# Tuning a minibinder against a Rhizoctonia solani DRBM domain-containing protein

The target is a DRBM domain-containing protein from Rhizoctonia solani: MSSTNTTTYRLNPGGDPDDRFDWSEAFETWQQRRRVHVNWTFNPVPASNNWSATVVLAGRTITGEGATKKKAKNNAVMNIERASILS

The starting binder is: SLSPAEQRRIVREVASELVEYAGMLLGDDAPGSEVGAVLNSIRSKARAAGPRSRRIIKRLIREQVRELAPISPKAARVMRQQFAEVLDS

A model of the two together, with the target as the first chain:
């Protein structure tokens, strides 16, 4: 049961439902604790009527899509969590 | 092909739509569907335009990108990328 990756930081350790958890706030809190600055880029995606939000973090390019910039960013942060790249 | 009057109308509409598009890139509230509709409208008008009008449209795009750059270099890059095919045609 013990894992060698126990140093991975979880934004949502309590397992709150995705649509009720403030992903952006949790990610900002992690950034402040680690003194990390990230740069978000937002691109329209006409084929899907979405925005994409993109960030490069820990050598990884993470993207999320959504109907608004805020939703796209939240989806990107969820993908950061799923990638297990935070420390 | 479009008449001279229609060509002038298209250029005026594109000028207005480029300002609207830039505002959507800078703001936080525009739905992706609205941004996509404006982008597609500009692209469609550029494709329908005659050579002189298309040259004017390209200049309008470059001017809008230049005006965006000091406000948001990222938005300026996005705009240039989204219109690359028009600019290269």
């Amino acid at each position: 049961m013990s894992s060698t990756n126990t140093t991975t930081y979880r934004l949502n350790p309590g397992g709150d439902p995705d649509d009720r958890f403030d992903w952006s706030e949790a990610f900002e809190t992690w950034q402040q604790r680690r003194r990390v600055h990230v740069n978000w880029t937002f691109n329209p995606v006409p084929a899907s009527n979405n925005w994409s939000a993109t960030v490069v973090l820990a050598g990884r390019t993470i993207t999320g899509e959504g109907a608004t910039k805020k939703k796209a960013k939240n989806n990107a942060v969820m993908n950061i969590e799923r990638a297990s790249i935070l420390s | 092909s479009l008449s001279p009057a229609e060509q002038r109308r298209i250029v005026r509409e594109v000028a207005s739509e480029l300002v609207e598009y830039a505002g959507m890139l800078l703001g936080d509230d525009a739905p992706g569907s609205e941004v996509g509709a404006v982008l597609n409208s500009i692209r469609s008008k550029a494709r329908a335009a005659g050579p002189r009008s298309r040259r004017i449209i390209k200049r309008l795009i470059r001017e809008q990108v230049r005006e965006l750059a000091p406000i948001s270099p990222k938005a300026a890059r996005v705009m240039r990328q989204q219109f690359a095919e028009v600019l290269d045609s």

All structures and binding effects here are computed, with nothing measured at the bench.

## The surface around target Pro44 and Pro46

The first design combines L26V, V35I and Q82R. In the starting binder, Leu26 grazes target Lys69, Val35 rests against target Pro44 and Trp51, and Gln82 hydrogen-bonds to the Pro44 backbone. For this variant, binding probably deteriorates sharply. The complex cannot be modelled reliably, so no single mutation can be blamed, and the starting binder remains the current lead.

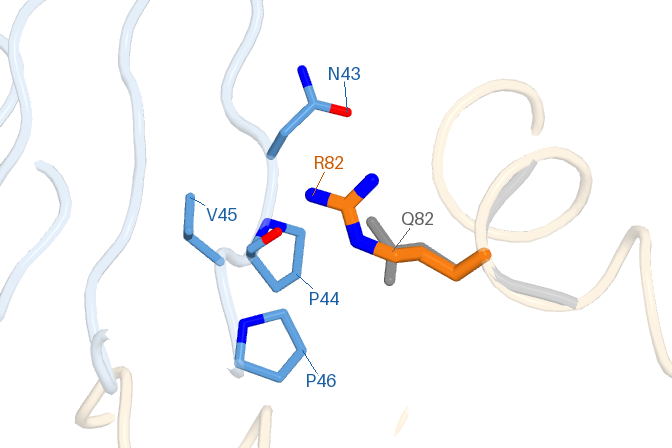
Q82R overlaid on the earlier pose near target Asn43, Pro44 and Pro46, with the old side chain gray, the new one orange and target residues blue. Each close-up shows one of several predicted models, with close polar atoms joined by dashes; only those that persist from model to model count as bonds in the text.

Next comes G36L, in the binder's second helix, where Gly36 only brushes target Pro46. Against the current lead, predicted binding is about a tie. Leucine reaches target Pro44, Pro46 and Asn49, but binder Val78 leaves target Asn43, and binder Gln82 trades its hydrogen bond for packing against Pro44. Gains and losses may cancel, and the mutation is not kept.

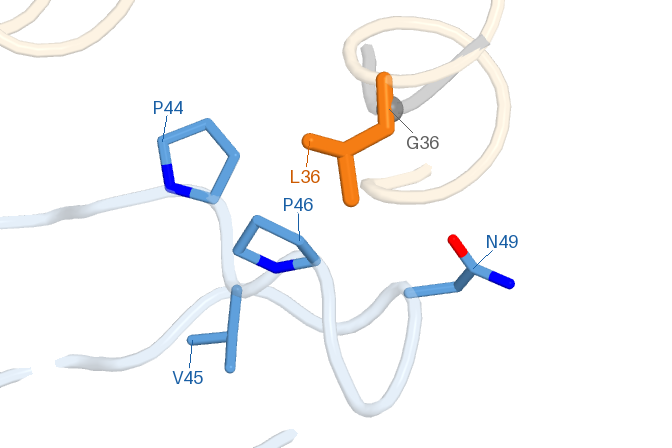
G36L beside target Pro44, Pro46 and Asn49.

S33V and G36T go in together. Ser33 lies against target Asn49, sharing a backbone-to-backbone hydrogen bond, while Gly36 skims Pro46. Predicted binding improves greatly, making this the current lead. Val33 keeps both Asn49 interactions, and Thr36 and binder Leu39 now sit against Pro46. Compact, branched side chains plausibly fill this space well, though the credit belongs to the pair.

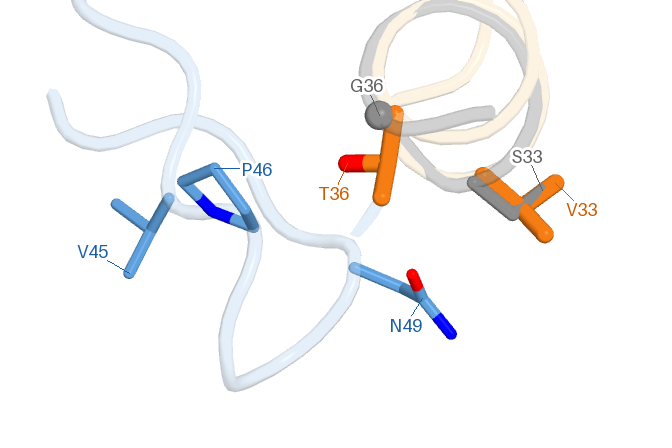
S33V and G36T with target Val45, Pro46 and Asn49.

## The target's Asn39 to Asn49 stretch

K74R and V78A both fall in the binder's fourth helix. Lys74 hydrogen-bonds to the backbone of target Trp40, and Val78 leans on target Asn43. The computed verdict is destabilizing for binding, so the pair is dropped. Arg74 bonds and packs with target Asn39 instead, while Ala78 scarcely reaches Phe42 and Asn43. Either change could outweigh a new contact between binder Tyr21 and target Pro44.

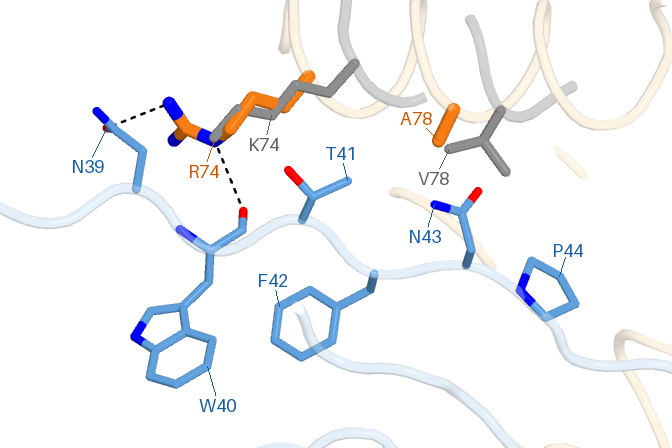
K74R and V78A along target Asn39 to Pro44.

V33F puts an aromatic ring where valine has side-chain and backbone contacts with target Asn49. Set against the current lead, its predicted binding is inferior. Phe33 retains both interactions, so the contacts don't explain the loss, but the extra bulk finds no new partner. Valine stays.

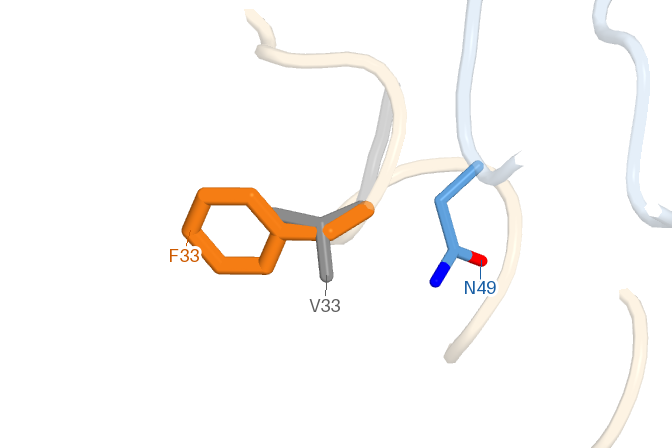
V33F next to target Asn49.

## The loop facing target Lys69 and Trp51

This design pairs L26T with A30R. Leu26, in the binder's first helix, lightly touches target Lys69, and Ala30, in the following loop, hydrogen-bonds through its backbone to target Trp51. Binding probably gets much weaker, and neither mutation is kept. Both contacts survive, but binder Gly27 loses its hydrogen bond to Lys69 while binder Met24 and Asp29 gain their own. Binder Leu39 also leaves target Pro46. This suggests the loop has shifted unfavorably.

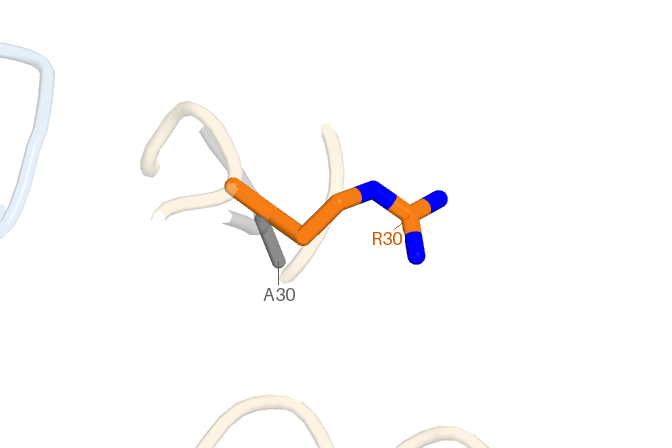
A30R, with no target residue near enough to draw.

D28Y replaces a loop aspartate at the fringe of target Lys69. In the predicted comparison, the current lead wins by a wide margin. Tyr28 does lie against Lys69, but it removes a negative charge near a lysine-rich patch of the target. That attraction may be worth more than the added packing.

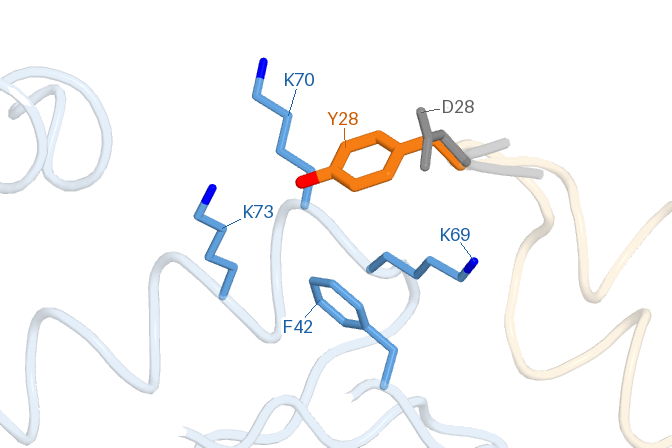
D28Y among target Phe42, Lys69, Lys70 and Lys73.

## The hydrophobic contacts and their neighbors

L39M changes a second-helix leucine that rests on target Pro46. Predicted binding holds roughly steady. Methionine makes the same contact, suggesting that either nonpolar side chain can cover the proline ring. The current lead keeps leucine.

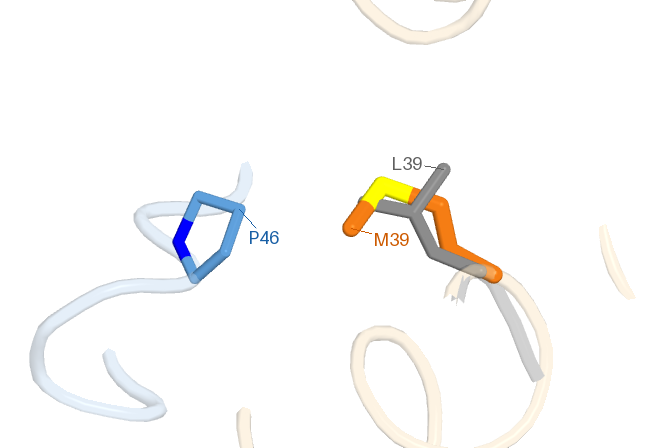
L39M against target Pro46.

L26K, G27D and V35A arrive together. Leu26 is marginally in contact with target Lys69, the Gly27 backbone hydrogen-bonds to that lysine, and Val35 nestles against target Pro44 and Trp51. The computed effect on binding is strongly destabilizing, and all three are discarded. No dependable complex emerges. Shrinking Val35 could leave a hydrophobic gap, but the two new charges are also suspects.

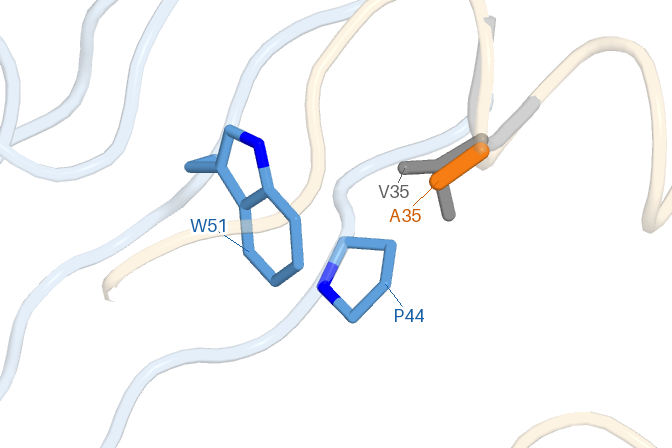
V35A superimposed on the earlier pose, with target Pro44 and Trp51.

V78A now appears alone, trimming the valine that meets target Asn43. Compared with the current lead, its modelled binding is weaker. Alanine hardly reaches Asn43, so lost packing is the likely cause, and valine stays. This mutation could account for the earlier K74R and V78A result, leaving the effect of Arg74 unresolved.

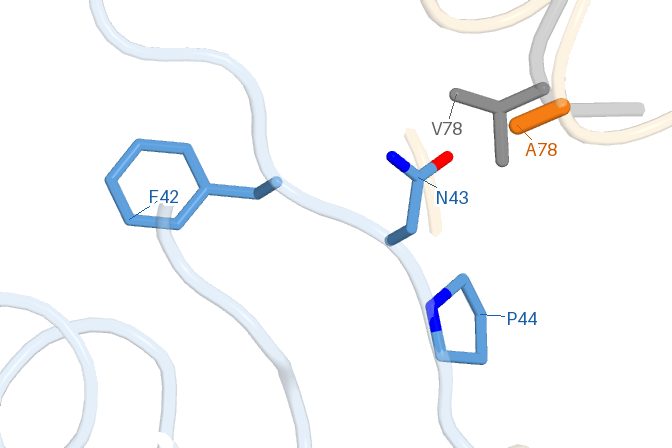
V78A near target Phe42, Asn43 and Pro44.

The next design carries Y21H and V33I. Tyr21, in the first helix, brushes target Pro44, and Val33 lies along Asn49. Binding probably deteriorates, so the current lead stands. Ile33 preserves the Asn49 interactions, but His21 has no stable partner on the target. Binder Leu25 comes away from target Pro44 and Trp51, and Leu39 from Pro46. That loosening probably outweighs a new hydrogen bond from binder Lys74 to target Asn39, though either mutation might cause it.

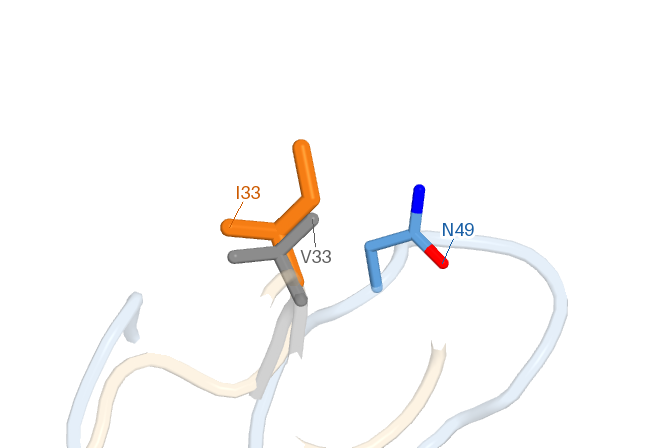
V33I alongside target Asn49.

V35Q places an amide where valine contacts target Pro44 and Trp51. The predicted advantage goes heavily to the current lead. The variant has no credible docked arrangement, probably because a longer, polar side chain fits poorly against these two rings. This time the damage traces to position 35 alone.

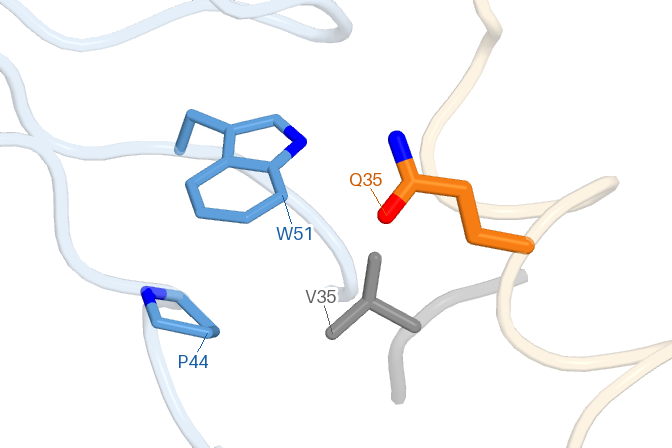
V35Q with target Pro44 and Trp51.

T36W swaps the threonine resting on target Pro46 for the largest side chain. Predicted binding falls steeply, and threonine is retained. The binder can no longer be placed with confidence. Since leucine was tolerated here in the starting binder, the rigid indole probably exceeds the available room.

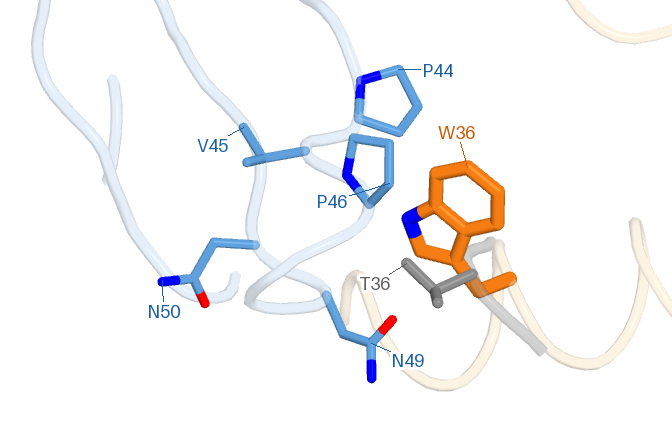
T36W amid target Pro44, Pro46, Asn49 and Asn50.

## The binder loop and the flanking helices

Y21M and P31A alter two lightly engaged residues: Tyr21 skims target Pro44, and loop residue Pro31 skims target Trp51 and Ala67. The computed verdict is severely destabilizing for binding, and the pair is rejected. No trustworthy complex is obtained, and such faint contacts don't explain why. Proline may stiffen the loop, or tyrosine may support neighboring side chains.

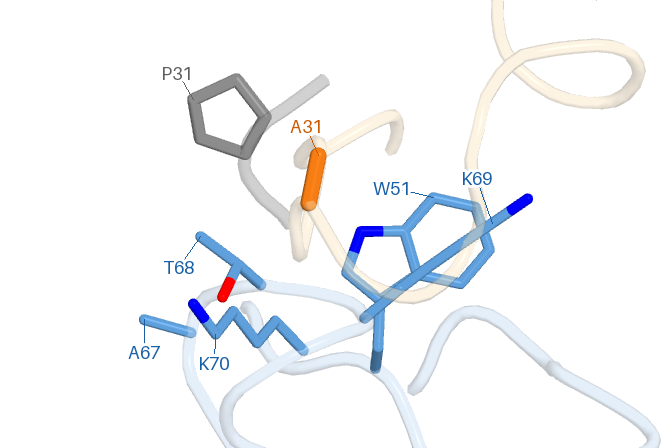
P31A laid onto the earlier pose, near target Trp51, Ala67 and Lys69.

G27R replaces the loop glycine whose backbone hydrogen-bonds to target Lys69. Set against the current lead, its predicted binding is superior, and it takes over. Arg27 itself only grazes Lys69, but binder Asp28 now forms backbone-to-backbone hydrogen bonds with target Lys69 and Lys70. Binder Lys74 also bonds to target Asn39, while the Leu39 contact with Pro46 and the Gln82 hydrogen bond disappear. The benefit likely comes from a reshaped loop more than from arginine's charge.

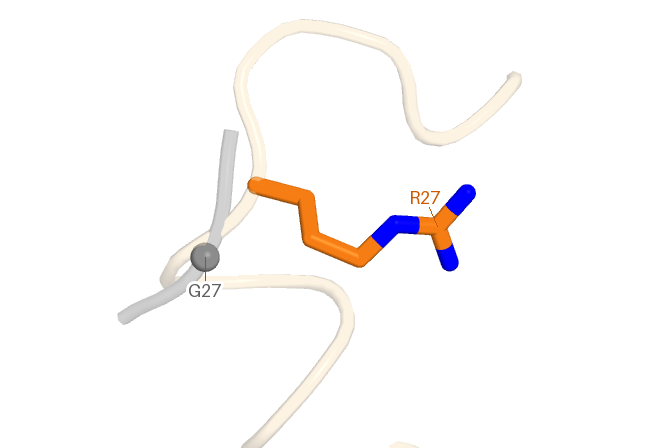
G27R, with no target residue within drawing range.

M24L and Q82F follow. Met24 sits at the edge of target Trp51, and Gln82 now lies against target Pro44. Binding probably stays about the same, so neither is adopted here. Leu24 remains peripheral, while Phe82 covers both Pro44 and Pro46. Aromatic rings generally suit proline, but this pair shows no net benefit.

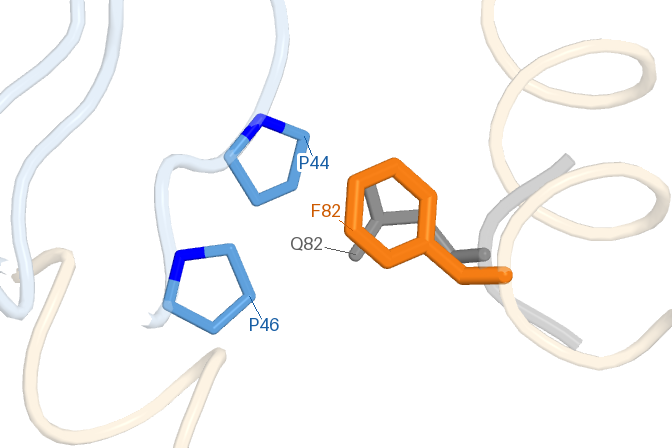
Q82F over target Pro44 and Pro46.

Y21I and L26E change the first-helix residues that glance off target Pro44 and Lys69, respectively. The predicted comparison favors the current lead. Ile21 loses touch with the target, and Glu26 stays on the margin of Lys69 despite its opposite charge. Binder Arg27 gains a backbone bond to Lys69 and Leu39 meets Pro44, so the contacts leave the loss unexplained. The original residues may help support the binder's own fold.

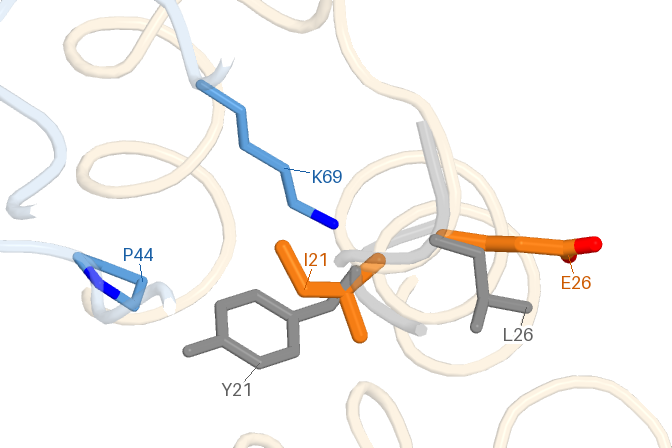
L26E and Y21I with target Lys69 and Pro44.

Another design combines N40V, Q81F and Q82F. Binder Asn40, in the second helix, has no consistent target contact, Gln81 brushes target Asn43, and Gln82 rests on Pro44. Predicted binding improves, and this becomes the current lead. Phe82 spans Pro44 and Pro46, while Val40 and Phe81 make no lasting contact. Since Q82F was neutral alongside M24L, the gain can't be assigned to it alone; the other two may help indirectly.

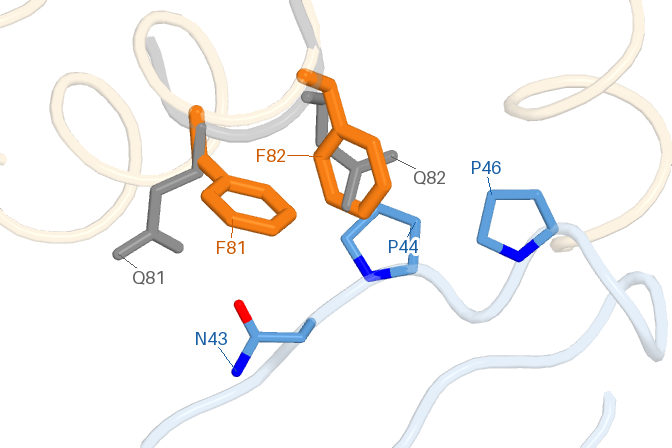
Q82F and Q81F near target Asn43, Pro44 and Pro46.

## What this target wants from a binder

The best design overall carries G27R, S33V, G36T, N40V, Q81F and Q82F. It has a confidently modelled interface and is predicted to bind far better than the starting binder.

Its sequence is: SLSPAEQRRIVREVASELVEYAGMLLRDDAPGVEVTAVLVSIRSKARAAGPRSRRIIKRLIREQVRELAPISPKAARVMRFFFAEVLDS

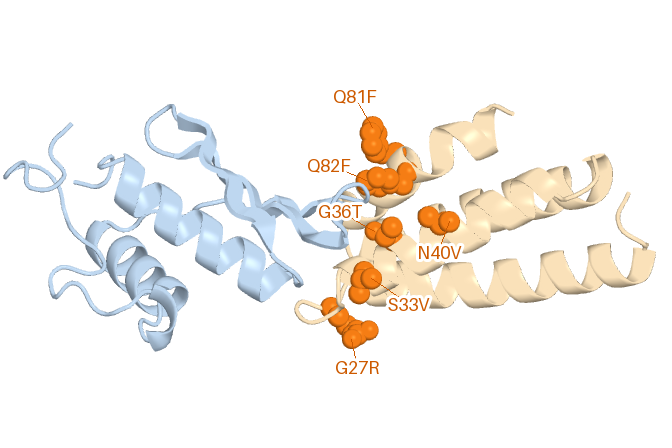
The final complex, with the target pale blue, the binder pale orange and side chains that differ from the start as orange spheres.

The predictions favor nonpolar cover for target Pro44, Pro46 and Trp51. Binder Leu25 and Val35 meet Pro44 and Trp51, Thr36 covers Pro46, Val78 ends up against Pro44, and Phe82 spans both prolines. Fit seems to matter more than bulk: valine suits positions 33, 35 and 78, and compact threonine suits 36.

They also favor a well-placed binder backbone. Leu25 hydrogen-bonds to target Lys69, Asp28 to Lys69 and Lys70, Ala30 to Trp51, Gly32 to Ala67, and Val33 to Asn49. Arginine at 27 appears to help arrange the loop, and binder Lys74 adds a bond to the target's Trp40 backbone.

The predictions argue against glutamine at 35, tryptophan at 36, phenylalanine at 33, alanine at 78 and tyrosine in place of the acidic Asp28. Binder Tyr21, Leu26, Ala30 and Pro31 also deserve caution: every design that changed them is predicted to bind worse, although none changed them in isolation.